# Fitting a helical minibinder to a DUF4251 protein

The surface this binder covers is a patch of beta strands and neighbouring loops on a DUF4251 domain-containing protein from Cytophagales. It mixes aromatic and aliphatic side chains with positively charged arginines, and the 67-residue minibinder lies against it with its second and third helices.

The target sequence, which may be one domain of the protein: MKIYKILLLGLALLFAAQTGWAQTSKREQRKIEKAEKQRLKEEERQRNRDMVLNLVKDQTYVLEATTLAGRYGQLFPASPTTNFIKVEGDQIIIQTANNVGIGYNGLGGITISGNIREYQVNQDKGGASVFIRFYDPLLGLSTLNLSVQESGYARATVLGNWGGRVTFQGQFVALEESRVFKGRTII

The starting binder: SLFEEVLDALYRIYRENFADDNPDTAILREEAEIAYEMAKKEKDPGRRLAYFLALYKTIIRLYEISQ

A model of the two together, with the target as the first chain:
């Protein structure tokens, strides 16, 4: 009788210790895993931000557009292979294509090859902003305002002294990783 | 070369007649300087001709404004 009660008490204490320890350990493990996941996410954001800044400062990138916006905010779907803004050193190439007809560039659109005259970079919390003045012999001097998020999403608005406005929206990629197809320039 | 001689003559016409400080022509004057610079350094015959024609067009616009 007495030894039976001692054995039950020992078993109860073992069970209680094991149950309490298991619950505490599980909560601490989830807390550690959440903290590690948060740290890794922040490191990835920093790497992406640094990559965007390096490409912007090196002038070696392409905006591969999936959407074009006209002056009045009309949205047109776009193939990123043939609708893009490419910056390579002091050269900028701006291409549109509608994938229908022949067009001036043979892709149903226009291809402009310009020379960058002014290039200003501003850094913010979530990415970069770039102001570009460029010269093209057809259009003359024009401006481009580029916004790039650390996610790789980019938006660029092209403004000419001729009164035109086109906005490119899509993905920001390294020049060496881009597979865009360039059409014939007007000039 | 003959191209460079004609280009330099066109640029001289621009400088003698339209290079000034008028803020209303500042953009066109900048375009003229760029077109000349690009025509001088471009090696591709097609692009070189395009810059020459751009300079010519810019001078015509400056002339129209001066009327």
């Amino acid at each position: 009788m007495k030894i039976y009660k001692i054995l039950l008490l020992g078993l109860a204490l073992l069970f209680a210790a094991q149950t309490g320890w298991a619950q505490t350990s599980k909560r601490e493990q989830r807390k550690i895993e959440k903290a590690e996941k948060q740290r890794l996410k922040e490191e990835e954001r920093q790497r992406n931000r640094d990559m965007v800044l390096n490409l912007v400062k090196d002038q070696t990138y392409v905006l591969e557009a999936t959407t074009l916006a006209g002056r009045y905010g009309q949205l047109f779907p776009a193939s990123p292979t043939t609708n893009f803004i490419k910056v390579e050193g002091d050269q900028i190439i701006i291409q549109t294509a509608n994938n229908v007809g022949i067009g001036y560039n043979g892709l149903g659109g226009i291809t402009i090859s310009g020379n960058i005259r002014e290039y200003q970079v501003n850094q913010d919390k979530g990415g970069a902003s770039v102001f570009i003045r460029f010269y093209d012999p057809l259009l003359g001097l024009s401006t481009l305002n580029l916004s790039v998020q650390e996610s790789g999403y980019a938006r660029a608005t092209v403004l000419g002294n001729w009164g035109g406005r086109v906005t490119f929206q899509g993905q920001f990629v390294a020049l060496e990783e881009s597979r865009v197809f360039k059409g014939r320039t007007i000039i | 070369s003959l191209f460079e001689e004609v280009l330099d003559a066109l640029y001289r016409i621009y400088r003698e007649n339209f290079a000034d400080d008028n803020p209303d022509t500042a953009i066109l004057r900048e375009e003229a300087e760029i077109a000349y610079e690009m025509a001088k350094k471009e090696k591709d015959p097609g692009r070189r001709l395009a810059y020459f024609l751009a300079l010519y067009k810019t001078i015509i616009r400056l002339y129209e404004i001066s009327q």

Every structure and binding outcome here comes from computation, not experiment. Each round makes one or more replacements in the binder and compares the variant with the parent sequence, meaning the best design so far.

## Met38→Leu

Might Met38→Leu be expected to bind the target more poorly? No, it should bind better. Methionine at this helix 2 position rests against the target's Asn115, while leucine keeps that contact and adds Tyr135. Its branched, less flexible side chain probably fits beside the ring more snugly. Leu38 joins the parent sequence.

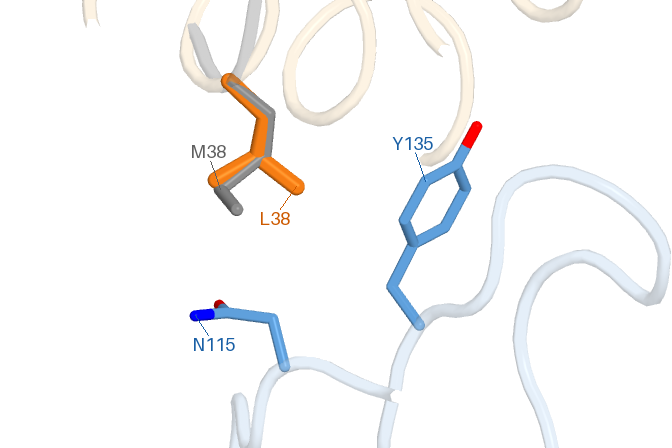
Met38→Leu beside Asn115 and Tyr135, with the old side chain in gray, the new one in orange and target residues in blue. Here and below, any dashes link polar atoms that lie close in one sampled model; some don't hold up in repeat predictions, and the text doesn't count them.

## Ile34→Val + Glu37→Met + Ala50→Val

What does Ile34→Val + Glu37→Met + Ala50→Val do to the predicted strength of the complex? It weakens it greatly. On helix 2, the shorter Val34 still meets the target's Arg117 and Tyr135 but loses Leu141, and neutral Met37 only grazes Arg117, where glutamate forms a salt bridge.

On helix 3, Val50 keeps alanine's contacts with the target's Pro137 and Ile187, while the binder's Tyr51 slips off Tyr135. No single replacement can be blamed, and all three are dropped.

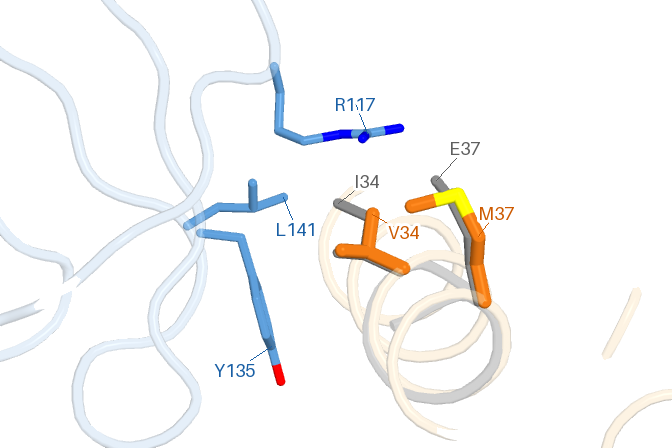
Ile34→Val and Glu37→Met with the target's Arg117, Tyr135 and Leu141.

## Lys57→Arg

What is the predicted effect of Lys57→Arg on binding? None. In the parent sequence, this helix 3 lysine has no lasting contact with the target. Arginine hydrogen-bonds to the backbone of the target's Pro137, but the gain may be offset by the cost of shedding water. Lysine stays.

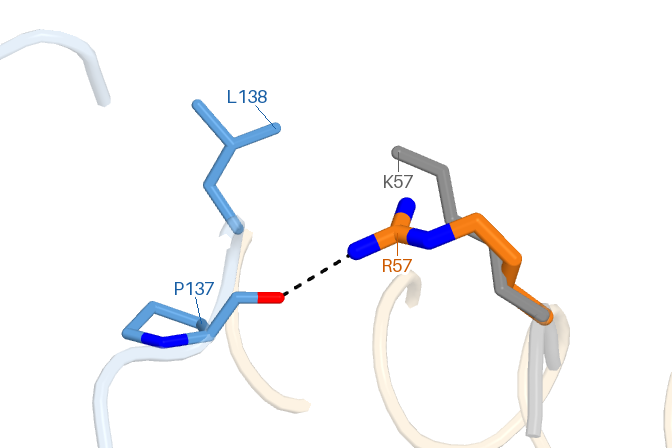
Lys57→Arg near the target's Pro137 and Leu138.

## Tyr51→Trp

Should we expect poorer binding from Tyr51→Trp? Yes, the prediction is worse. Both rings sit on helix 3 against the target's Tyr135 and Pro137, so the contacts do not explain the decline. The larger ring may fit awkwardly in this parent sequence, which keeps its tyrosine.

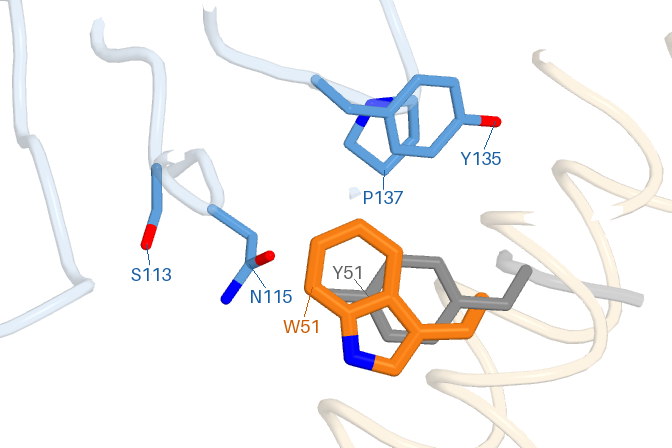
Tyr51→Trp with the target's Ser113, Asn115, Tyr135 and Pro137.

## Asp20→Gly

What does Asp20→Gly do to the modelled strength of the complex? Nothing notable. The replacement removes a charge and adds flexibility in a binder loop, where neither residue holds a contact with the target. Asp20 is retained.

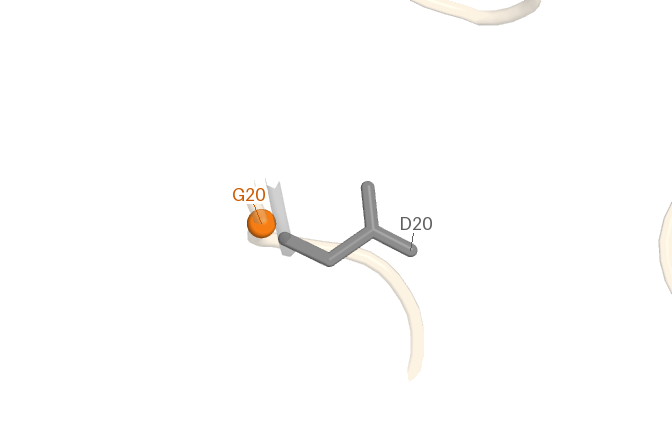
Asp20→Gly, with no target residue close enough to draw.

## Ile34→His + Glu37→Asn + Leu38→Glu

What verdict sums up the predicted effect of Ile34→His + Glu37→Asn + Leu38→Glu? Collapse. The variant fares far worse and cannot be placed reliably on the target.

In the parent sequence, these helix 2 residues cover the target's Asn115, Tyr135 and Leu141 and pair with Arg117. Making two hydrophobic side chains polar while neutralizing the glutamate plausibly undermines both packing and charge pairing. The set is discarded.

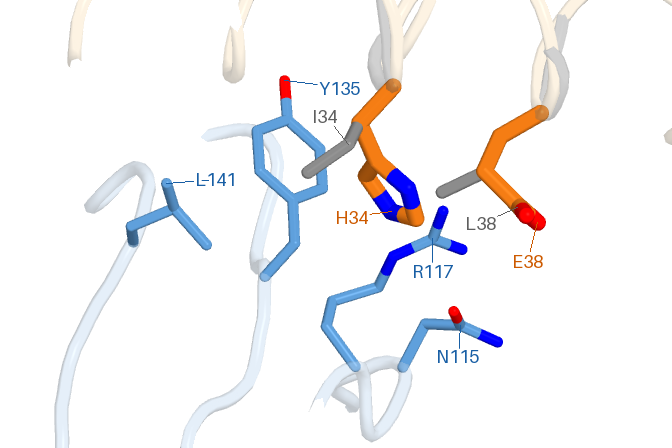
Ile34→His and Leu38→Glu laid onto the parent's pose, with the target's Asn115, Arg117, Tyr135 and Leu141.

## Glu37→Asp

Might Glu37→Asp be expected to bind more poorly? Yes, weaker binding is predicted. Aspartate keeps the negative charge, yet the salt bridge to the target's Arg117 disappears and no stable contact replaces it. One methylene shorter, it apparently cannot span the gap from helix 2. Glu37 stays.

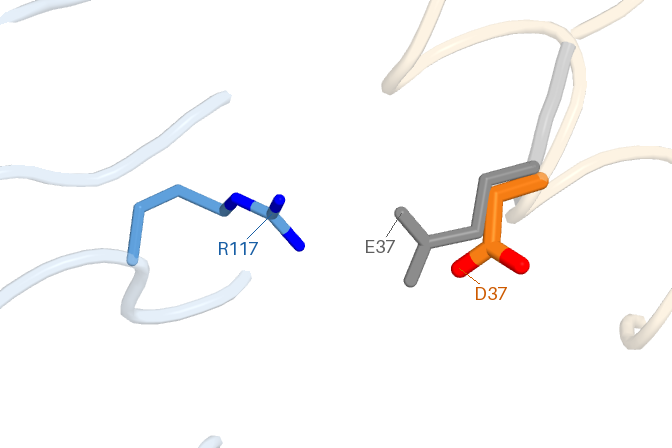
Glu37→Asp opposite the target's Arg117.

## Tyr51→Met

How does Tyr51→Met change the predicted strength of the complex? It weakens it. Methionine still touches the target's Pro137 but gives up Tyr135. A thin, flexible chain probably covers this spot less well than a flat ring, and the parent sequence is unchanged.

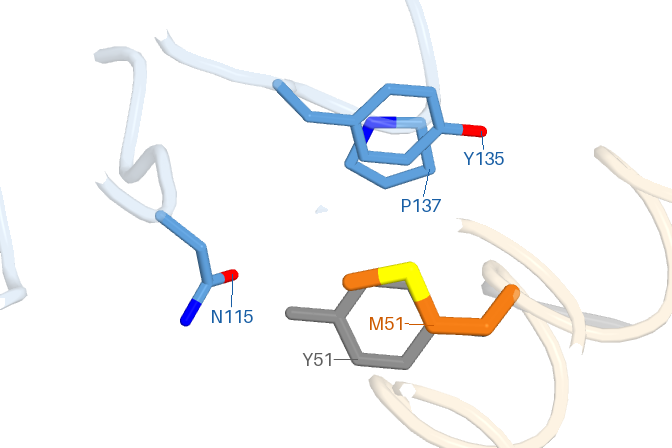
Tyr51→Met with the target's Asn115, Tyr135 and Pro137.

## Ile34→Phe

What is expected of binding after Ile34→Phe? Decline, and a steep one, with no dependable bound arrangement. Isoleucine nestles among the target's Arg117, Tyr135 and Leu141. Phenylalanine is also hydrophobic, so the likely trouble is a rigid ring too bulky for that space. Ile34 remains.

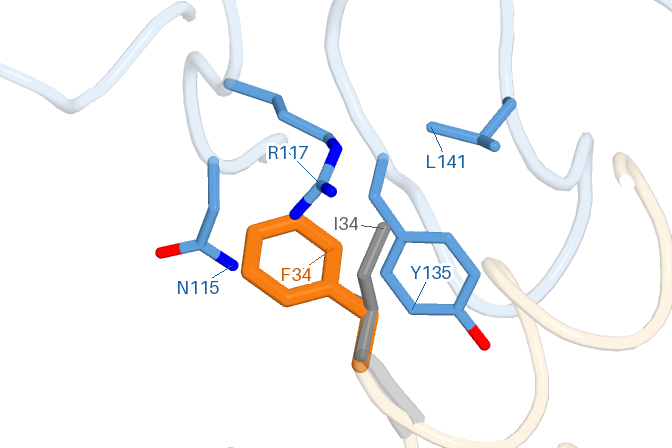
Ile34→Phe with the target's Asn115, Arg117, Tyr135 and Leu141.

## Glu30→Val + Glu31→Tyr + Leu38→His

Is Glu30→Val + Glu31→Tyr + Leu38→His expected to bind more poorly? Yes, far more poorly, and its position on the target is uncertain.

In helix 2 of the parent sequence, Glu30 forms a salt bridge with the target's Arg133 and leans on Leu141. Glu31 lies against the target's Tyr135, Gly140 and Leu141 and hydrogen-bonds to the Leu141 backbone. Removing both carboxylates while making position 38 more polar probably disrupts too much at once. None of the three is kept.

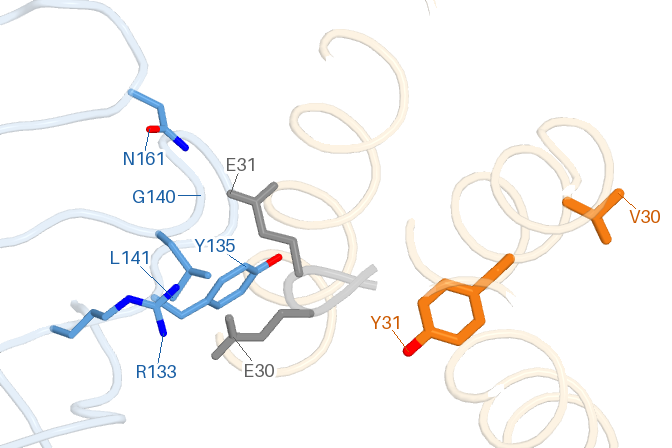
Glu31→Tyr and Glu30→Val laid onto the parent's pose, with the target's Arg133, Tyr135, Gly140, Leu141 and Asn161.

## Ala54→Gly

What does Ala54→Gly do to the computed strength of the complex? It strengthens it. Alanine on helix 3 presses against the target's Pro137, whereas glycine only brushes Pro137 and Tyr135. Meanwhile the binder's Ala35, on helix 2, gains a contact with Tyr135.

Glycine usually costs a helix some stability, but losing the methyl group may let the binder settle closer to the target's ring. Gly54 is carried forward.

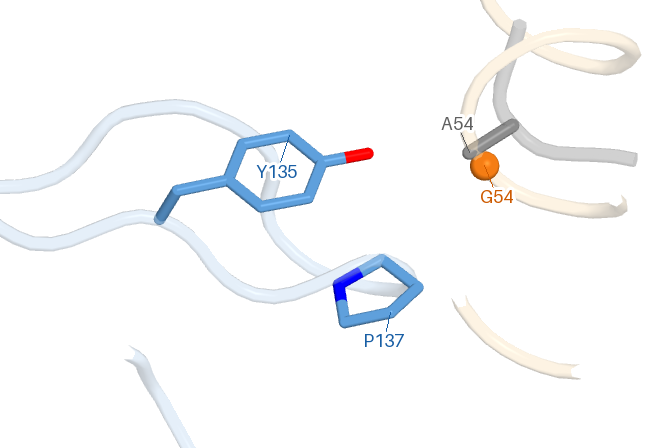
Ala54→Gly beside the target's Tyr135 and Pro137.

## Phe18→Tyr

What is the predicted consequence of Phe18→Tyr for binding? None. This helix 1 position makes no persistent target contact with either ring, so the added hydroxyl has no evident partner across the interface. Phe18 stays.

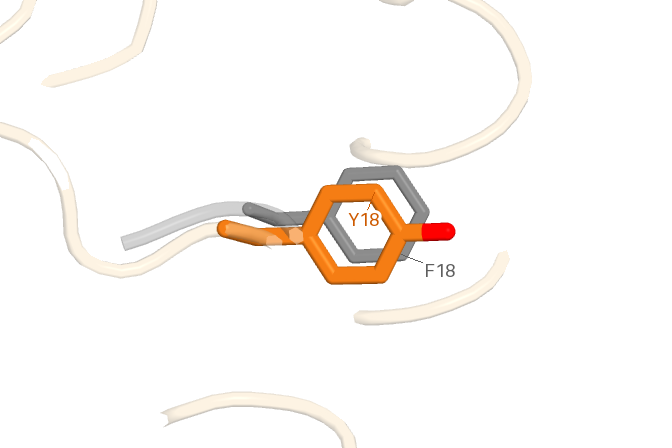
Phe18→Tyr, with no target residue near enough to show.

## Asp24→Lys + Tyr51→Trp + Lys57→Arg

Might Asp24→Lys + Tyr51→Trp + Lys57→Arg be expected to bind more poorly? No, it should bind better. Trp51 keeps tyrosine's contacts with the target's Tyr135 and Pro137 and extends to Gly114 and Asn115. Arg57 hydrogen-bonds to the Pro137 backbone, where lysine only skims the target's surface. Position 24, in a binder loop, stays out of contact as its charge reverses.

Tryptophan alone was unfavorable with Ala54 present, so Gly54, about one helical turn away, may give it room. That is an inference, and the gain cannot be assigned to one replacement. All three enter the parent sequence.

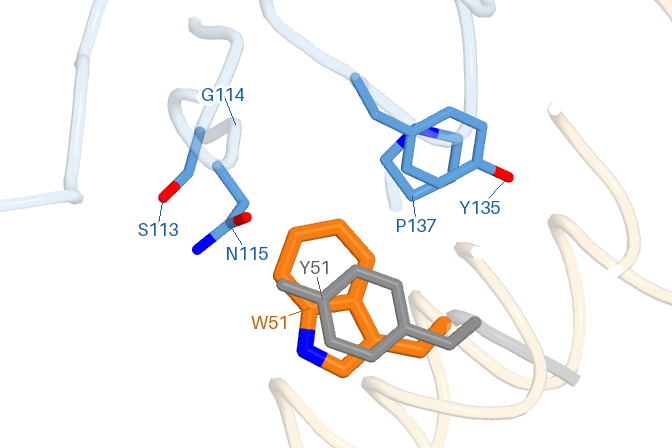
Tyr51→Trp with the target's Ser113, Gly114, Asn115, Tyr135 and Pro137.

## Glu30→Trp + Glu31→Arg + Arg47→Gln

What does Glu30→Trp + Glu31→Arg + Arg47→Gln do to the predicted complex? It weakens it severely, leaving no trustworthy pose. Tryptophan cannot reproduce the salt bridge from Glu30 to the target's Arg133, and arginine puts a positive charge where Glu31 accepts a backbone hydrogen bond from Leu141.

Arg47, on helix 3, only grazes the target's Gln91. The glutamate replacements are thus the likelier causes, though neither is isolated. The parent sequence stands.

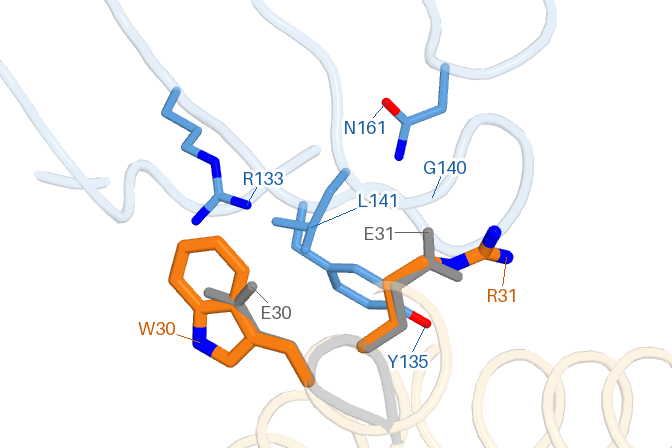
Glu30→Trp and Glu31→Arg laid onto the parent's pose, with the target's Arg133, Tyr135, Gly140, Leu141 and Asn161.

## Leu38→Met

Which word describes the predicted effect of Leu38→Met on binding? Decline. Methionine holds on to the target's Asn115 but loses Tyr135, and the binder's Trp51 loses its own contact with Asn115. Leucine is now preferred in two different backgrounds, probably because it touches both target residues. It stays.

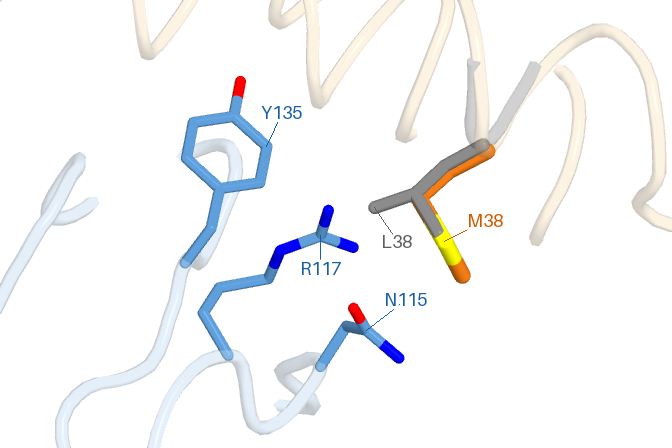
Leu38→Met with the target's Asn115, Arg117 and Tyr135.

## Asp20→Gly

Should Asp20→Gly bind more poorly in the current parent sequence? No, predicted binding is similar. The loop position again makes no firm target contact. Elsewhere, the binder's Arg61 picks up the target's Trp162 while Trp51 lets go of Asn115, with no net benefit. Asp20 is kept.

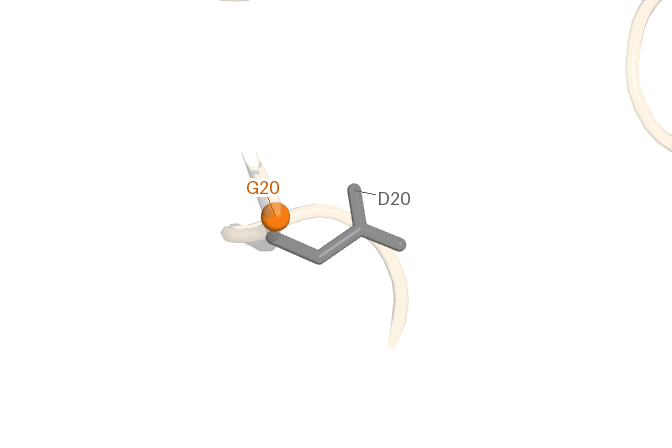
Asp20→Gly, with no target residue within drawing range.

## Glu30→Phe + Leu53→Tyr + Arg57→Val

What does Glu30→Phe + Leu53→Tyr + Arg57→Val do to the modelled strength of the complex? It weakens it sharply, and no convincing placement emerges. Phenylalanine cannot pair with the target's Arg133 as Glu30 does, and valine's side chain cannot supply the hydrogen bond from Arg57 to the Pro137 backbone.

Leu53, on helix 3, has no regular target contact, though a larger ring there might disturb the binder's own packing. The causes cannot be separated, and the set is dropped.

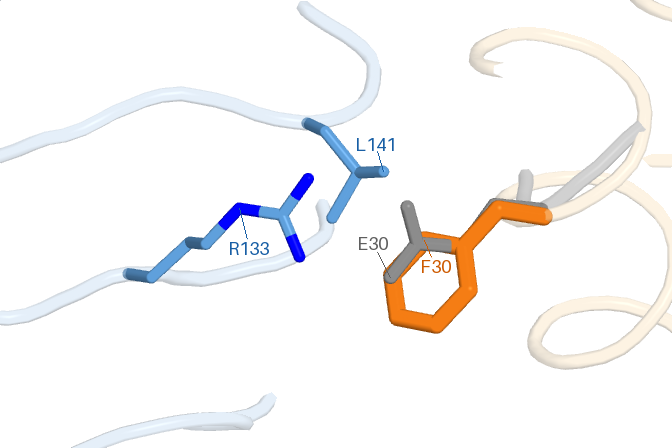
Glu30→Phe laid onto the parent's pose, with the target's Arg133 and Leu141.

## Phe18→Tyr + Trp51→Tyr + Gly54→Ala

What is predicted for binding with Phe18→Tyr + Trp51→Tyr + Gly54→Ala? Decline. Tyr51 retains the target's Tyr135 and Pro137 but gives up Gly114 and Asn115. The binder's Ala54 and Ala50 now rest on the target's Pro137, while Ala35 loses Tyr135.

Position 18 remains out of contact and made little difference alone, which points to the two helix 3 replacements without separating them. The parent sequence is retained.

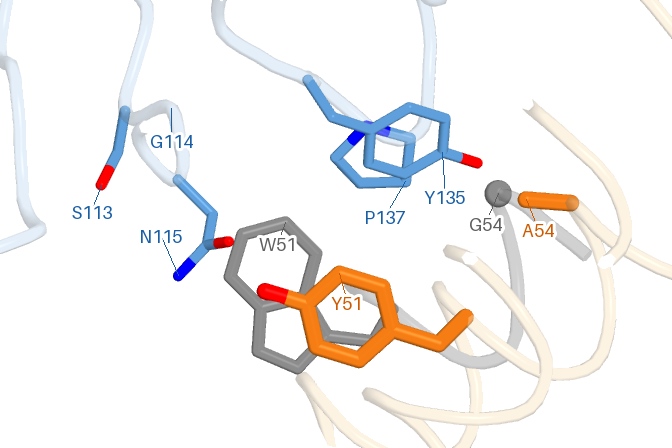
Trp51→Tyr and Gly54→Ala with the target's Ser113, Gly114, Asn115, Tyr135 and Pro137.

## The best design

The best design carries Asp24→Lys + Met38→Leu + Tyr51→Trp + Ala54→Gly + Lys57→Arg. It is predicted to bind far better than the starting binder, and its interface is modelled with confidence.

Its sequence: SLFEEVLDALYRIYRENFADDNPKTAILREEAEIAYELAKKEKDPGRRLAWFLGLYRTIIRLYEISQ

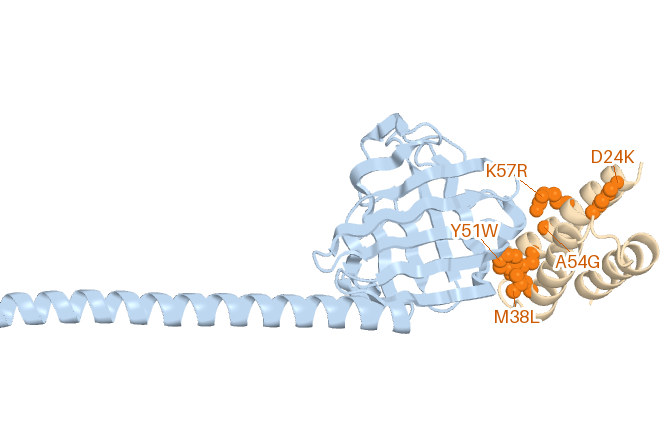
The final complex, with the target in pale blue, the binder in pale orange and side chains that differ from the start as orange spheres.

## What this target wants from a binder

The predictions favor close packing around the target's Tyr135, which the binder meets with Glu31, Ile34, Ala35, Leu38 and Trp51. Shape appears to matter as much as hydrophobicity, with isoleucine preferred to phenylalanine at 34 and leucine to methionine at 38.

They also favor keeping the glutamates of helix 2. Glu37 has the length to reach the target's Arg117, Glu30 pairs with Arg133, and Glu31 hydrogen-bonds to the Leu141 backbone. Every variant replacing Glu30 fares far worse, although it and Glu31 are only ever changed alongside other residues.

On helix 3, the favored arrangement is an aromatic ring at 51 and glycine at 54, facing the target's Tyr135 and Pro137. Tryptophan comes out ahead only in the company of Gly54, Lys24 and Arg57, the last of which bonds to the Pro137 backbone.

The models argue against extra bulk at 34, a shorter acid at 37, methionine at 51, and combinations that strip away salt bridges or make the hydrophobic face polar. The replacements tried at 18 and 20, away from the interface, leave predicted binding about the same.